# Designing a Binder for an Mrr Domain, Round by Round

The target is the restriction endonuclease type IV Mrr domain-containing protein from the TACK group of archaea.

Target sequence: MSCKDANGESVIVQYKRYTSQKVSSPEIQKFIGMMITEYKAKKGIYITTTDFTKPARELAIKHGIELWNGAKIAKLLIEQRKKMQREKSFKPSNLSS

Starting binder: PPPPAADIVVFIEADSPEELRRIIIRIIIRALRGSGPPFFEYLRRQFREDDEDIEFIREILID

Nobody measured binding here: every structure and every outcome below was computed by a structure prediction model.

## The binder's first strand and the turn after it

The first round made two substitutions, leucine in place of Ile8 and alanine in place of Asp15. Together they were predicted to be harmless, with no clear change from the starting design, which remained the current lead. Ile8 sat on the binder's first strand, its backbone hydrogen-bonded to the target's Tyr15 and its side chain resting on the same residue. Leucine kept the backbone bond but lost the steady side-chain contact. Asp15, in the loop, had only grazed the target near Asn7 and Gly8, and alanine did no more. Leucine is as greasy as isoleucine, which probably explains the quiet result.

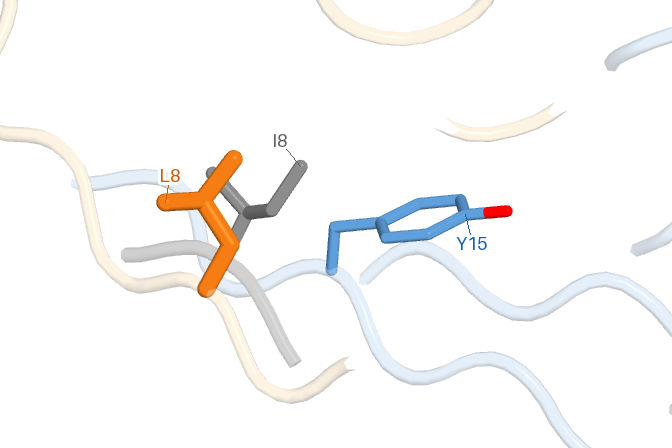
Close-up of leucine (orange) in place of the binder's Ile8 (gray), with the target's Tyr15 in blue. Each close-up shows one of several predicted models, with close polar atoms joined by dashes; the text counts only contacts that most of the models share.

Next came serine in place of Pro17, at the start of the binder's first helix. The calculation neither favored nor disfavored it, and the lead stood. Proline had made only slight contact with the target's Glu9, and serine made the same slight contact. With so little at stake at the interface, a neutral outcome is unsurprising.

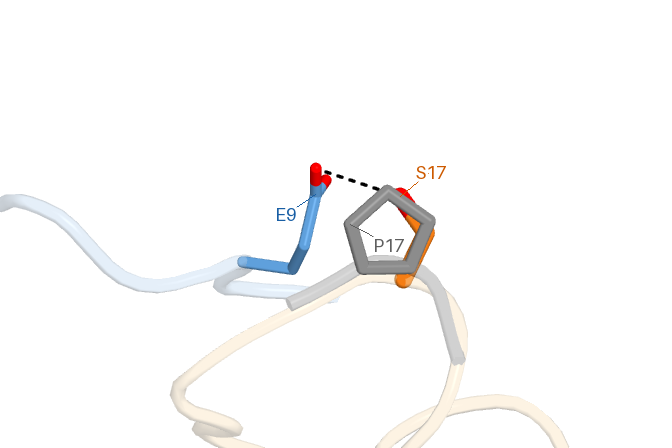
Close-up of serine in place of the binder's Pro17, with the target's Glu9.

## The outer faces of helices 2 and 3

The third round put serine in place of Tyr42, on the binder's second helix. This substitution was favored by the calculation and became the current lead. Tyr42 had leaned on the target's Ser20 and Thr50. Serine stayed against Thr50 and gained a side-chain hydrogen bond to the backbone of Thr49. Nearby, the binder's Phe39 picked up the target's Ile73 and Leu77, while Leu43 lost Gly70. A small polar side chain probably suits this polar loop of the target, though the shifts around it may matter as much.

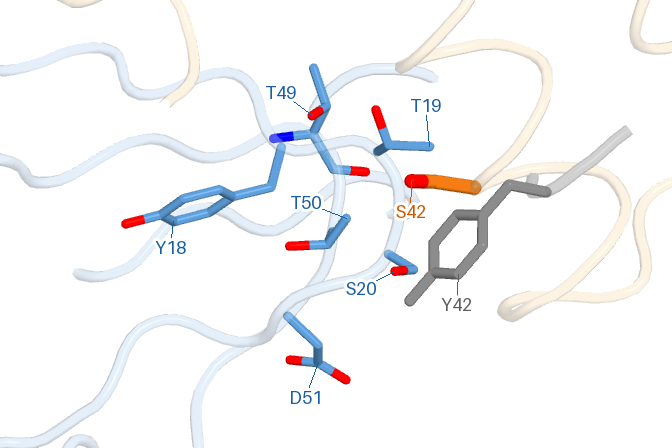
Close-up of serine in place of the binder's Tyr42, with the target's Tyr18, Thr19, Ser20, Thr49, Thr50 and Asp51.

Then aspartate took the place of Glu59, on the third helix. By the model, the design was no more and no less likely to bind, so the lead was unchanged. Both side chains came only marginally close to the target's Arg81. The negative charge was kept, which fits the lack of any effect.

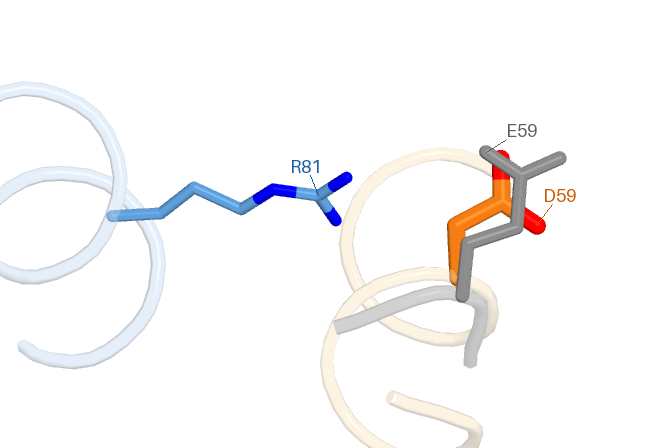
Close-up of aspartate in place of the binder's Glu59, with the target's Arg81.

## The strand's far end, and neighbors on the helices

The fifth round combined glutamate in place of Ile12 with glycine in place of Arg45. Predicted binding was weaker, and the pair was dropped. Ile12 closed the binder's first strand, with a backbone hydrogen bond to the target's Val11 and its side chain on the target's Val13. Once it was glutamate, the model could no longer place the residue with confidence. Arg45, on helix 2, had only brushed the target's Ser20. A charged group is likely a poor partner for valine, but the two substitutions were never separated.

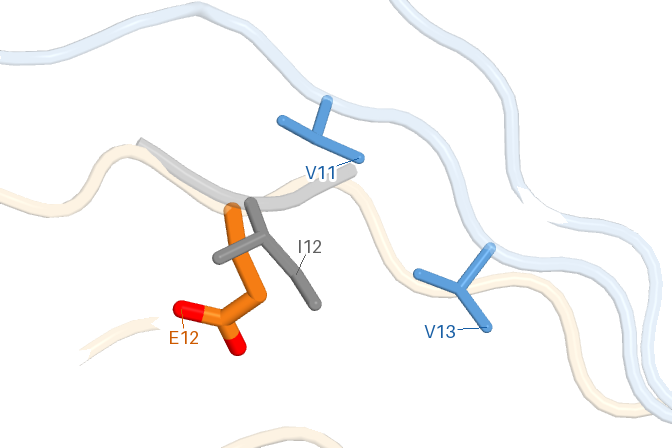
Close-up of glutamate in place of the binder's Ile12, with the target's Val11 and Val13.

Position 12 came up again, this time as asparagine in place of Ile12, together with threonine in place of Ile25 on helix 1. The pair was predicted to be harmful, and the lead held. The whole binder shifted. Asn12 made its backbone hydrogen bond to the target's Ser10 instead of Val11 and no longer covered Val13. Asp7 of the binder lost its salt bridge with the target's Lys16. Thr25 kept only loose contact around Leu76, Leu77 and Gln80, where isoleucine had rested firmly on Gln80. Swapping greasy side chains for polar ones may have loosened the fit, but the blame can't be divided.

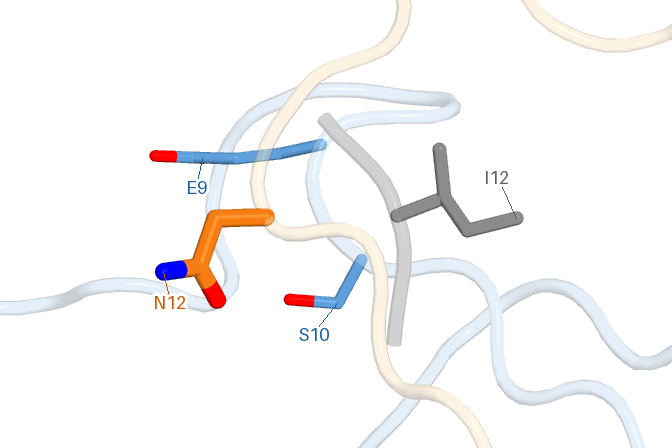
Close-up of asparagine in place of the binder's Ile12, the old binder laid onto the new pose, with the target's Glu9 and Ser10.

Glutamate in place of Arg48 followed, in the loop after helix 2. The model disfavored it, and it was not kept. Neither side chain had a steady contact with the target, so the direct contacts don't explain the loss. What did change lay elsewhere: the binder's Ser35 no longer rested on the target's Arg17, and Phe39 lost Ile73 and Leu77.

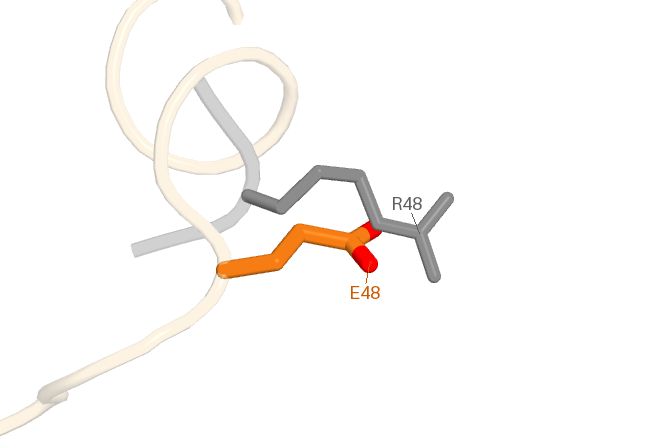
Close-up of glutamate in place of the binder's Arg48, the old binder laid onto the new pose, with no target residue near enough to draw.

The eighth round carried three substitutions: valine in place of Phe11, proline in place of Ile24 and proline in place of Ser35. Predicted binding was far weaker, and the lead stayed put. None of the three new residues was placed confidently. Before, Phe11 had covered the target's Ser10, Tyr39 and Ala41, Ile24 had sat on Val13 and Trp68, and Ser35 had hydrogen-bonded to Arg17. Proline tends to break helices, and Ile24 lay within one, so that is a plausible cause. The round can't prove it.

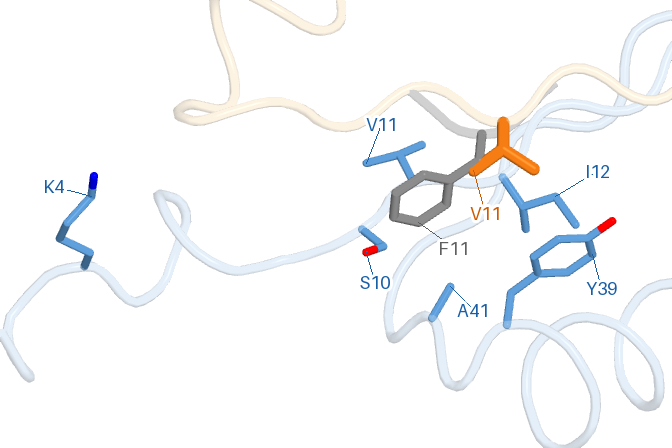
Close-up of valine in place of the binder's Phe11, with the target's Lys4, Ser10, Val11, Ile12, Tyr39 and Ala41.

## The greasy center, and the loop beside it

The next round made a single change, asparagine in place of Ile28, in the middle of helix 1. The model made the design much less likely to bind, and the substitution was set aside. Ile28 had been packed against the target's Ile47, Trp68 and Ile73, and asparagine could not be placed there with confidence. A polar side chain is presumably costly among such greasy neighbors.

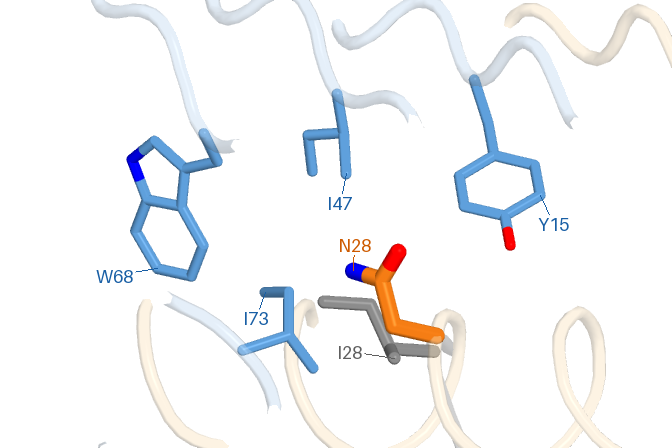
Close-up of asparagine in place of the binder's Ile28, with the target's Tyr15, Ile47, Trp68 and Ile73.

Asparagine also replaced Glu13, in the loop after the first strand. This was predicted to make no real difference, so nothing was carried forward. Both residues lay lightly against the target's Glu9 and Ser10. Contacts that light probably leave little to gain or lose by removing the charge.

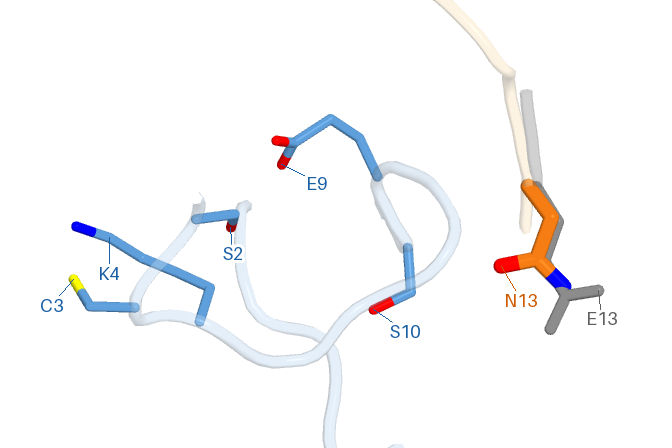
Close-up of asparagine in place of the binder's Glu13, with the target's Ser2, Cys3, Lys4, Glu9 and Ser10.

The eleventh round turned to helix 2, with glutamate in place of Phe39. It was predicted to be harmful, and the phenylalanine stayed. That ring had covered Thr49, Gly70, Ile73, Ala74 and Leu77 of the target, and glutamate found no confident position there. A negative charge is likely unwelcome on a patch this greasy.

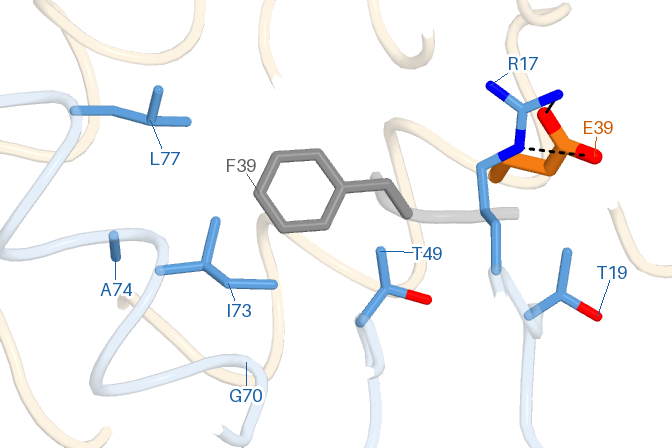
Close-up of glutamate in place of the binder's Phe39, with the target's Arg17, Thr19, Thr49, Gly70, Ile73, Ala74 and Leu77.

## Beside the target's Arg17, and along helix 3

Here two substitutions arrived together: aspartate in place of Ala31 on helix 1, and leucine in place of Ile57 on helix 3. Predicted binding was stronger, and both were carried into a new current lead. Ala31 had only rested on the target's Tyr15. Asp31 kept that contact, added a hydrogen bond to Tyr15 and formed a salt bridge with Arg17. Leu57 exchanged Ala74 for Leu77 while staying on Ile78. The new pairing of opposite charges is an attractive explanation, but leucine may have contributed too.

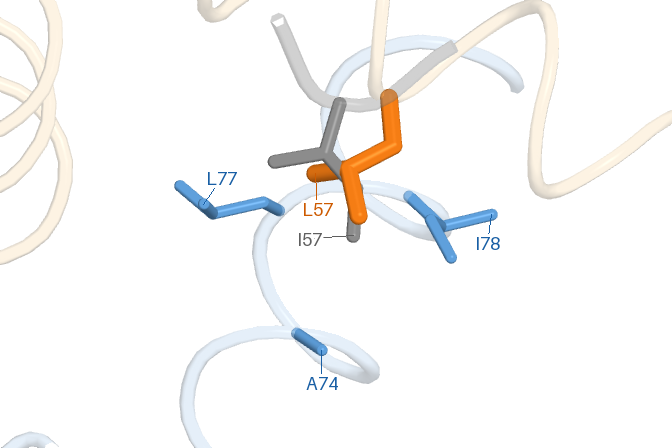
Close-up of leucine in place of the binder's Ile57, with the target's Ala74, Leu77 and Ile78.

Back on the first strand, proline took the place of Ile8. The calculation disfavored it, and the lead was unchanged. The backbone hydrogen bond to the target's Tyr15 disappeared, and so did those from the binder's Ala5 and Ala6 to Arg17. Proline lacks the backbone N–H that other residues have, which probably upset the strand pairing. Leucine, tried here earlier, had kept its bond to Tyr15.

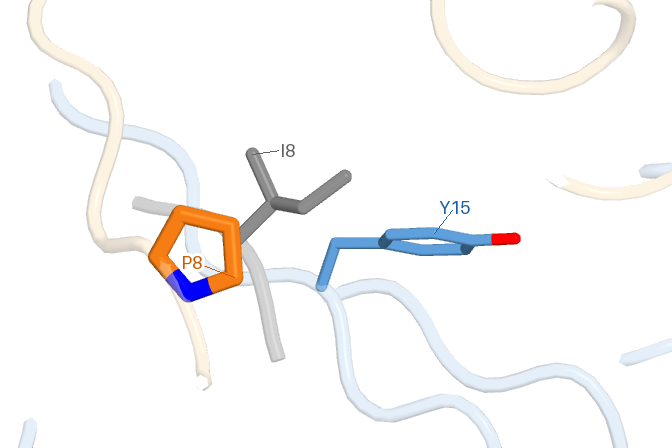
Close-up of proline in place of the binder's Ile8, with the target's Tyr15.

The following round paired leucine in place of Ala5 with tyrosine in place of Phe56. Together they were predicted to be harmless, and neither was kept. Leu5 held the backbone hydrogen bond to the target's Arg17 and added side-chain contact with it. Tyr56 lost the steady contact that phenylalanine had made with Arg81. The gain and the loss may have offset each other.

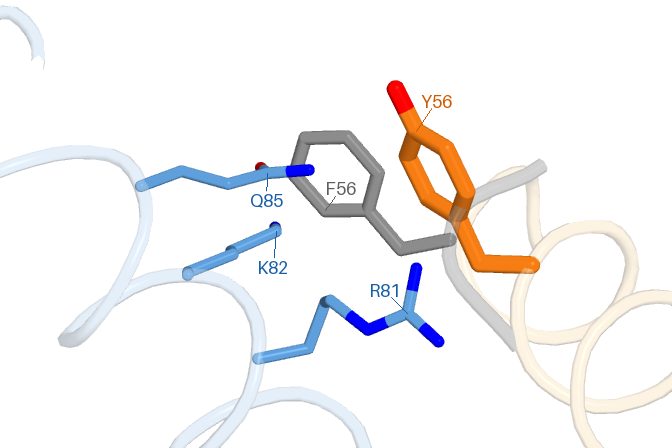
Close-up of tyrosine in place of the binder's Phe56, with the target's Arg81, Lys82 and Gln85.

Tyrosine in place of Phe56 returned, now with threonine in place of Ile25 and valine in place of Ile60. Again the model saw no clear change, and the lead remained. This time Tyr56 lay on the target's Ile78, Arg81 and Lys82, with hydrogen bonds to Gln85 and to the backbone of Lys82. Thr25 kept Leu77 and hydrogen-bonded to Gln80, while Val60 stayed on Arg81. Elsewhere, Phe39 lost Gly70 and Ile73, which may have canceled the gains.

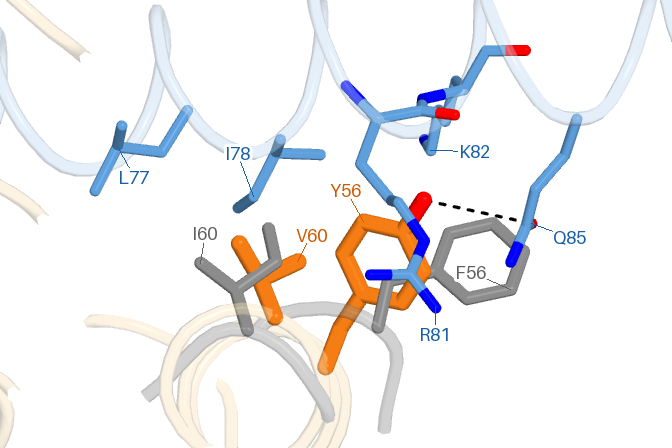
Close-up of tyrosine in place of the binder's Phe56 and valine in place of Ile60, with the target's Leu77, Ile78, Arg81, Lys82 and Gln85.

## The first strand again, and the faces around it

Three substitutions came next: alanine in place of Pro3, phenylalanine in place of Ala6 and arginine in place of Phe11. The set was favored by the calculation, and all three entered the current lead. Phe6 kept the backbone hydrogen bond to the target's Arg17 and now covered Tyr15 as well. Arg11 stayed on Ser10 and took up Ile12, giving up Tyr39, which the binder's Val9 then reached. Position 3 only skimmed Tyr18 before and after. The larger aromatic surface at position 6 may have helped, though no round isolated it.

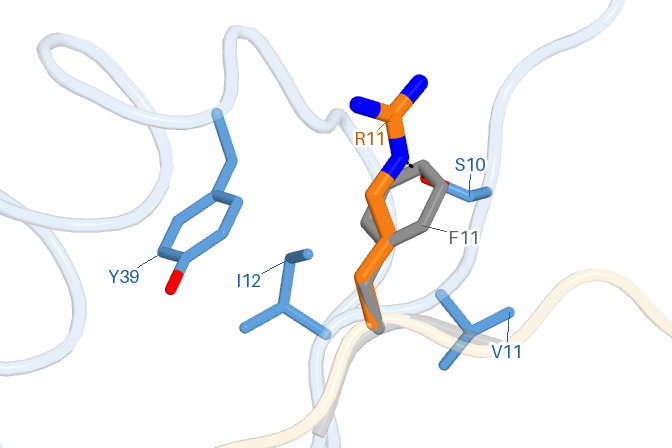
Close-up of arginine in place of the binder's Phe11, with the target's Ser10, Val11, Ile12 and Tyr39.

Then tyrosine went back in place of Ser42 on helix 2. Predicted binding held level, and serine was retained. By this stage Ser42 no longer had a steady contact with the target, and tyrosine only skimmed Thr49 and Thr50. With the serine's earlier hydrogen bond already gone, there was probably little left to lose.

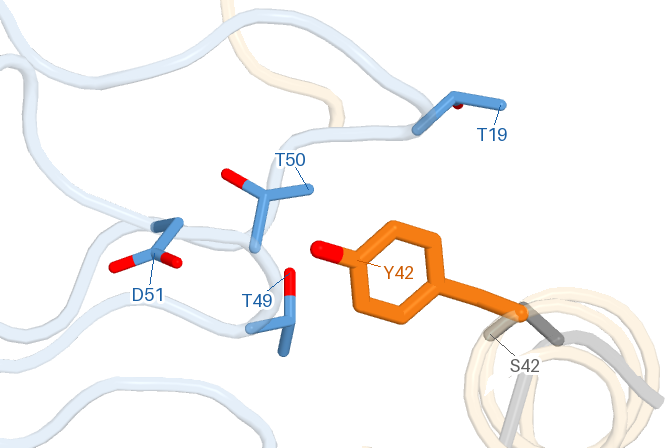
Close-up of tyrosine in place of the binder's Ser42, with the target's Thr19, Thr49, Thr50 and Asp51.

The next substitution was proline in place of Ala14, in the loop after the first strand. By the model, it was more likely to bind, and it became the current lead. Alanine had no steady contact with the target in that design, whereas proline rested on Val11. The extra greasy surface against valine is a reasonable explanation. The binder's Ile24 also gained Ile47, and Phe47 traded Ala74 and Ile78 for Thr50 and Asp51.

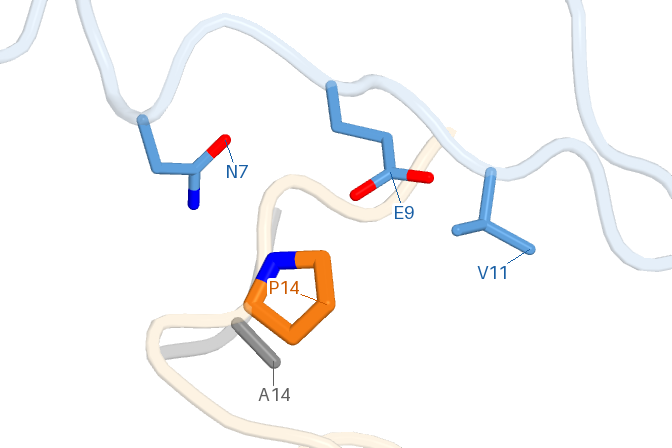
Close-up of proline in place of the binder's Ala14, with the target's Asn7, Glu9 and Val11.

Tyrosine in place of Leu32, near the end of helix 1, followed. Predicted binding was far weaker, and the leucine stayed. Leu32 had only lightly met Tyr15, Arg17, Thr49 and Ile73 of the target, so its own contacts don't account for so large a drop. Around it, though, Ile28 lost Trp68, and Phe39 lost Gly70 and Ile73. The bulkier, more polar side chain may have disturbed those neighbors.

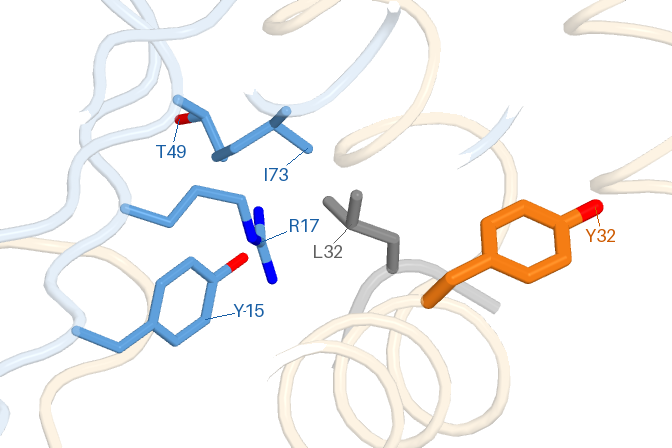
Close-up of tyrosine in place of the binder's Leu32, with the target's Tyr15, Arg17, Thr49 and Ile73.

## The finished complex

The overall best was the design that gained proline at position 14. It also carried Ala3, Phe6, Arg11, Asp31, Ser42 and Leu57, and its predicted binding was far stronger than the starting binder's.

Final binder: PPAPAFDIVVRIEPDSPEELRRIIIRIIIRDLRGSGPPFFESLRRQFREDDEDIEFLREILID

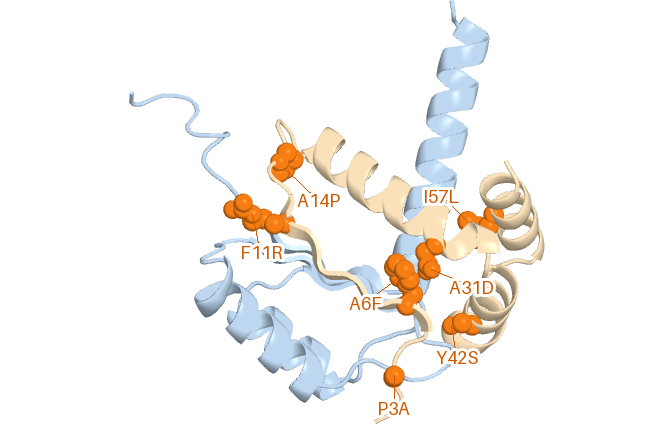
The whole final complex, target in pale blue and binder in pale orange, with the side chains that differ from the start as orange spheres.

## What this target wants from a binder

The predictions favor a first strand that pairs by backbone hydrogen bonds with the target's strand from Val11 to Arg17. Position 8 accepted leucine, in company, but not proline. Position 12 seems to want a greasy side chain, although both polar replacements came with other changes. Phenylalanine at 6 and arginine at 11 were favored as part of a set, and proline at 14 was favored on its own.

On helix 1, Ile28 should stay greasy against Ile47, Trp68 and Ile73, and Leu32 should not become tyrosine. Aspartate at 31 suits the positive charge of Arg17, with the caution that it arrived alongside leucine at 57. On helix 2, Phe39 belongs on the greasy patch around Ile73, and an acid there was disfavored. Position 42 is less settled: serine was favored early, yet tyrosine later made no clear difference.

Helix 3 was more forgiving. Phenylalanine or tyrosine served at 56, and isoleucine or valine at 60, though only in combined rounds. What the predictions advise against is polar or charged groups in the greasy center, proline where the strand pairs, and an acid at position 48, for reasons the contacts don't reveal.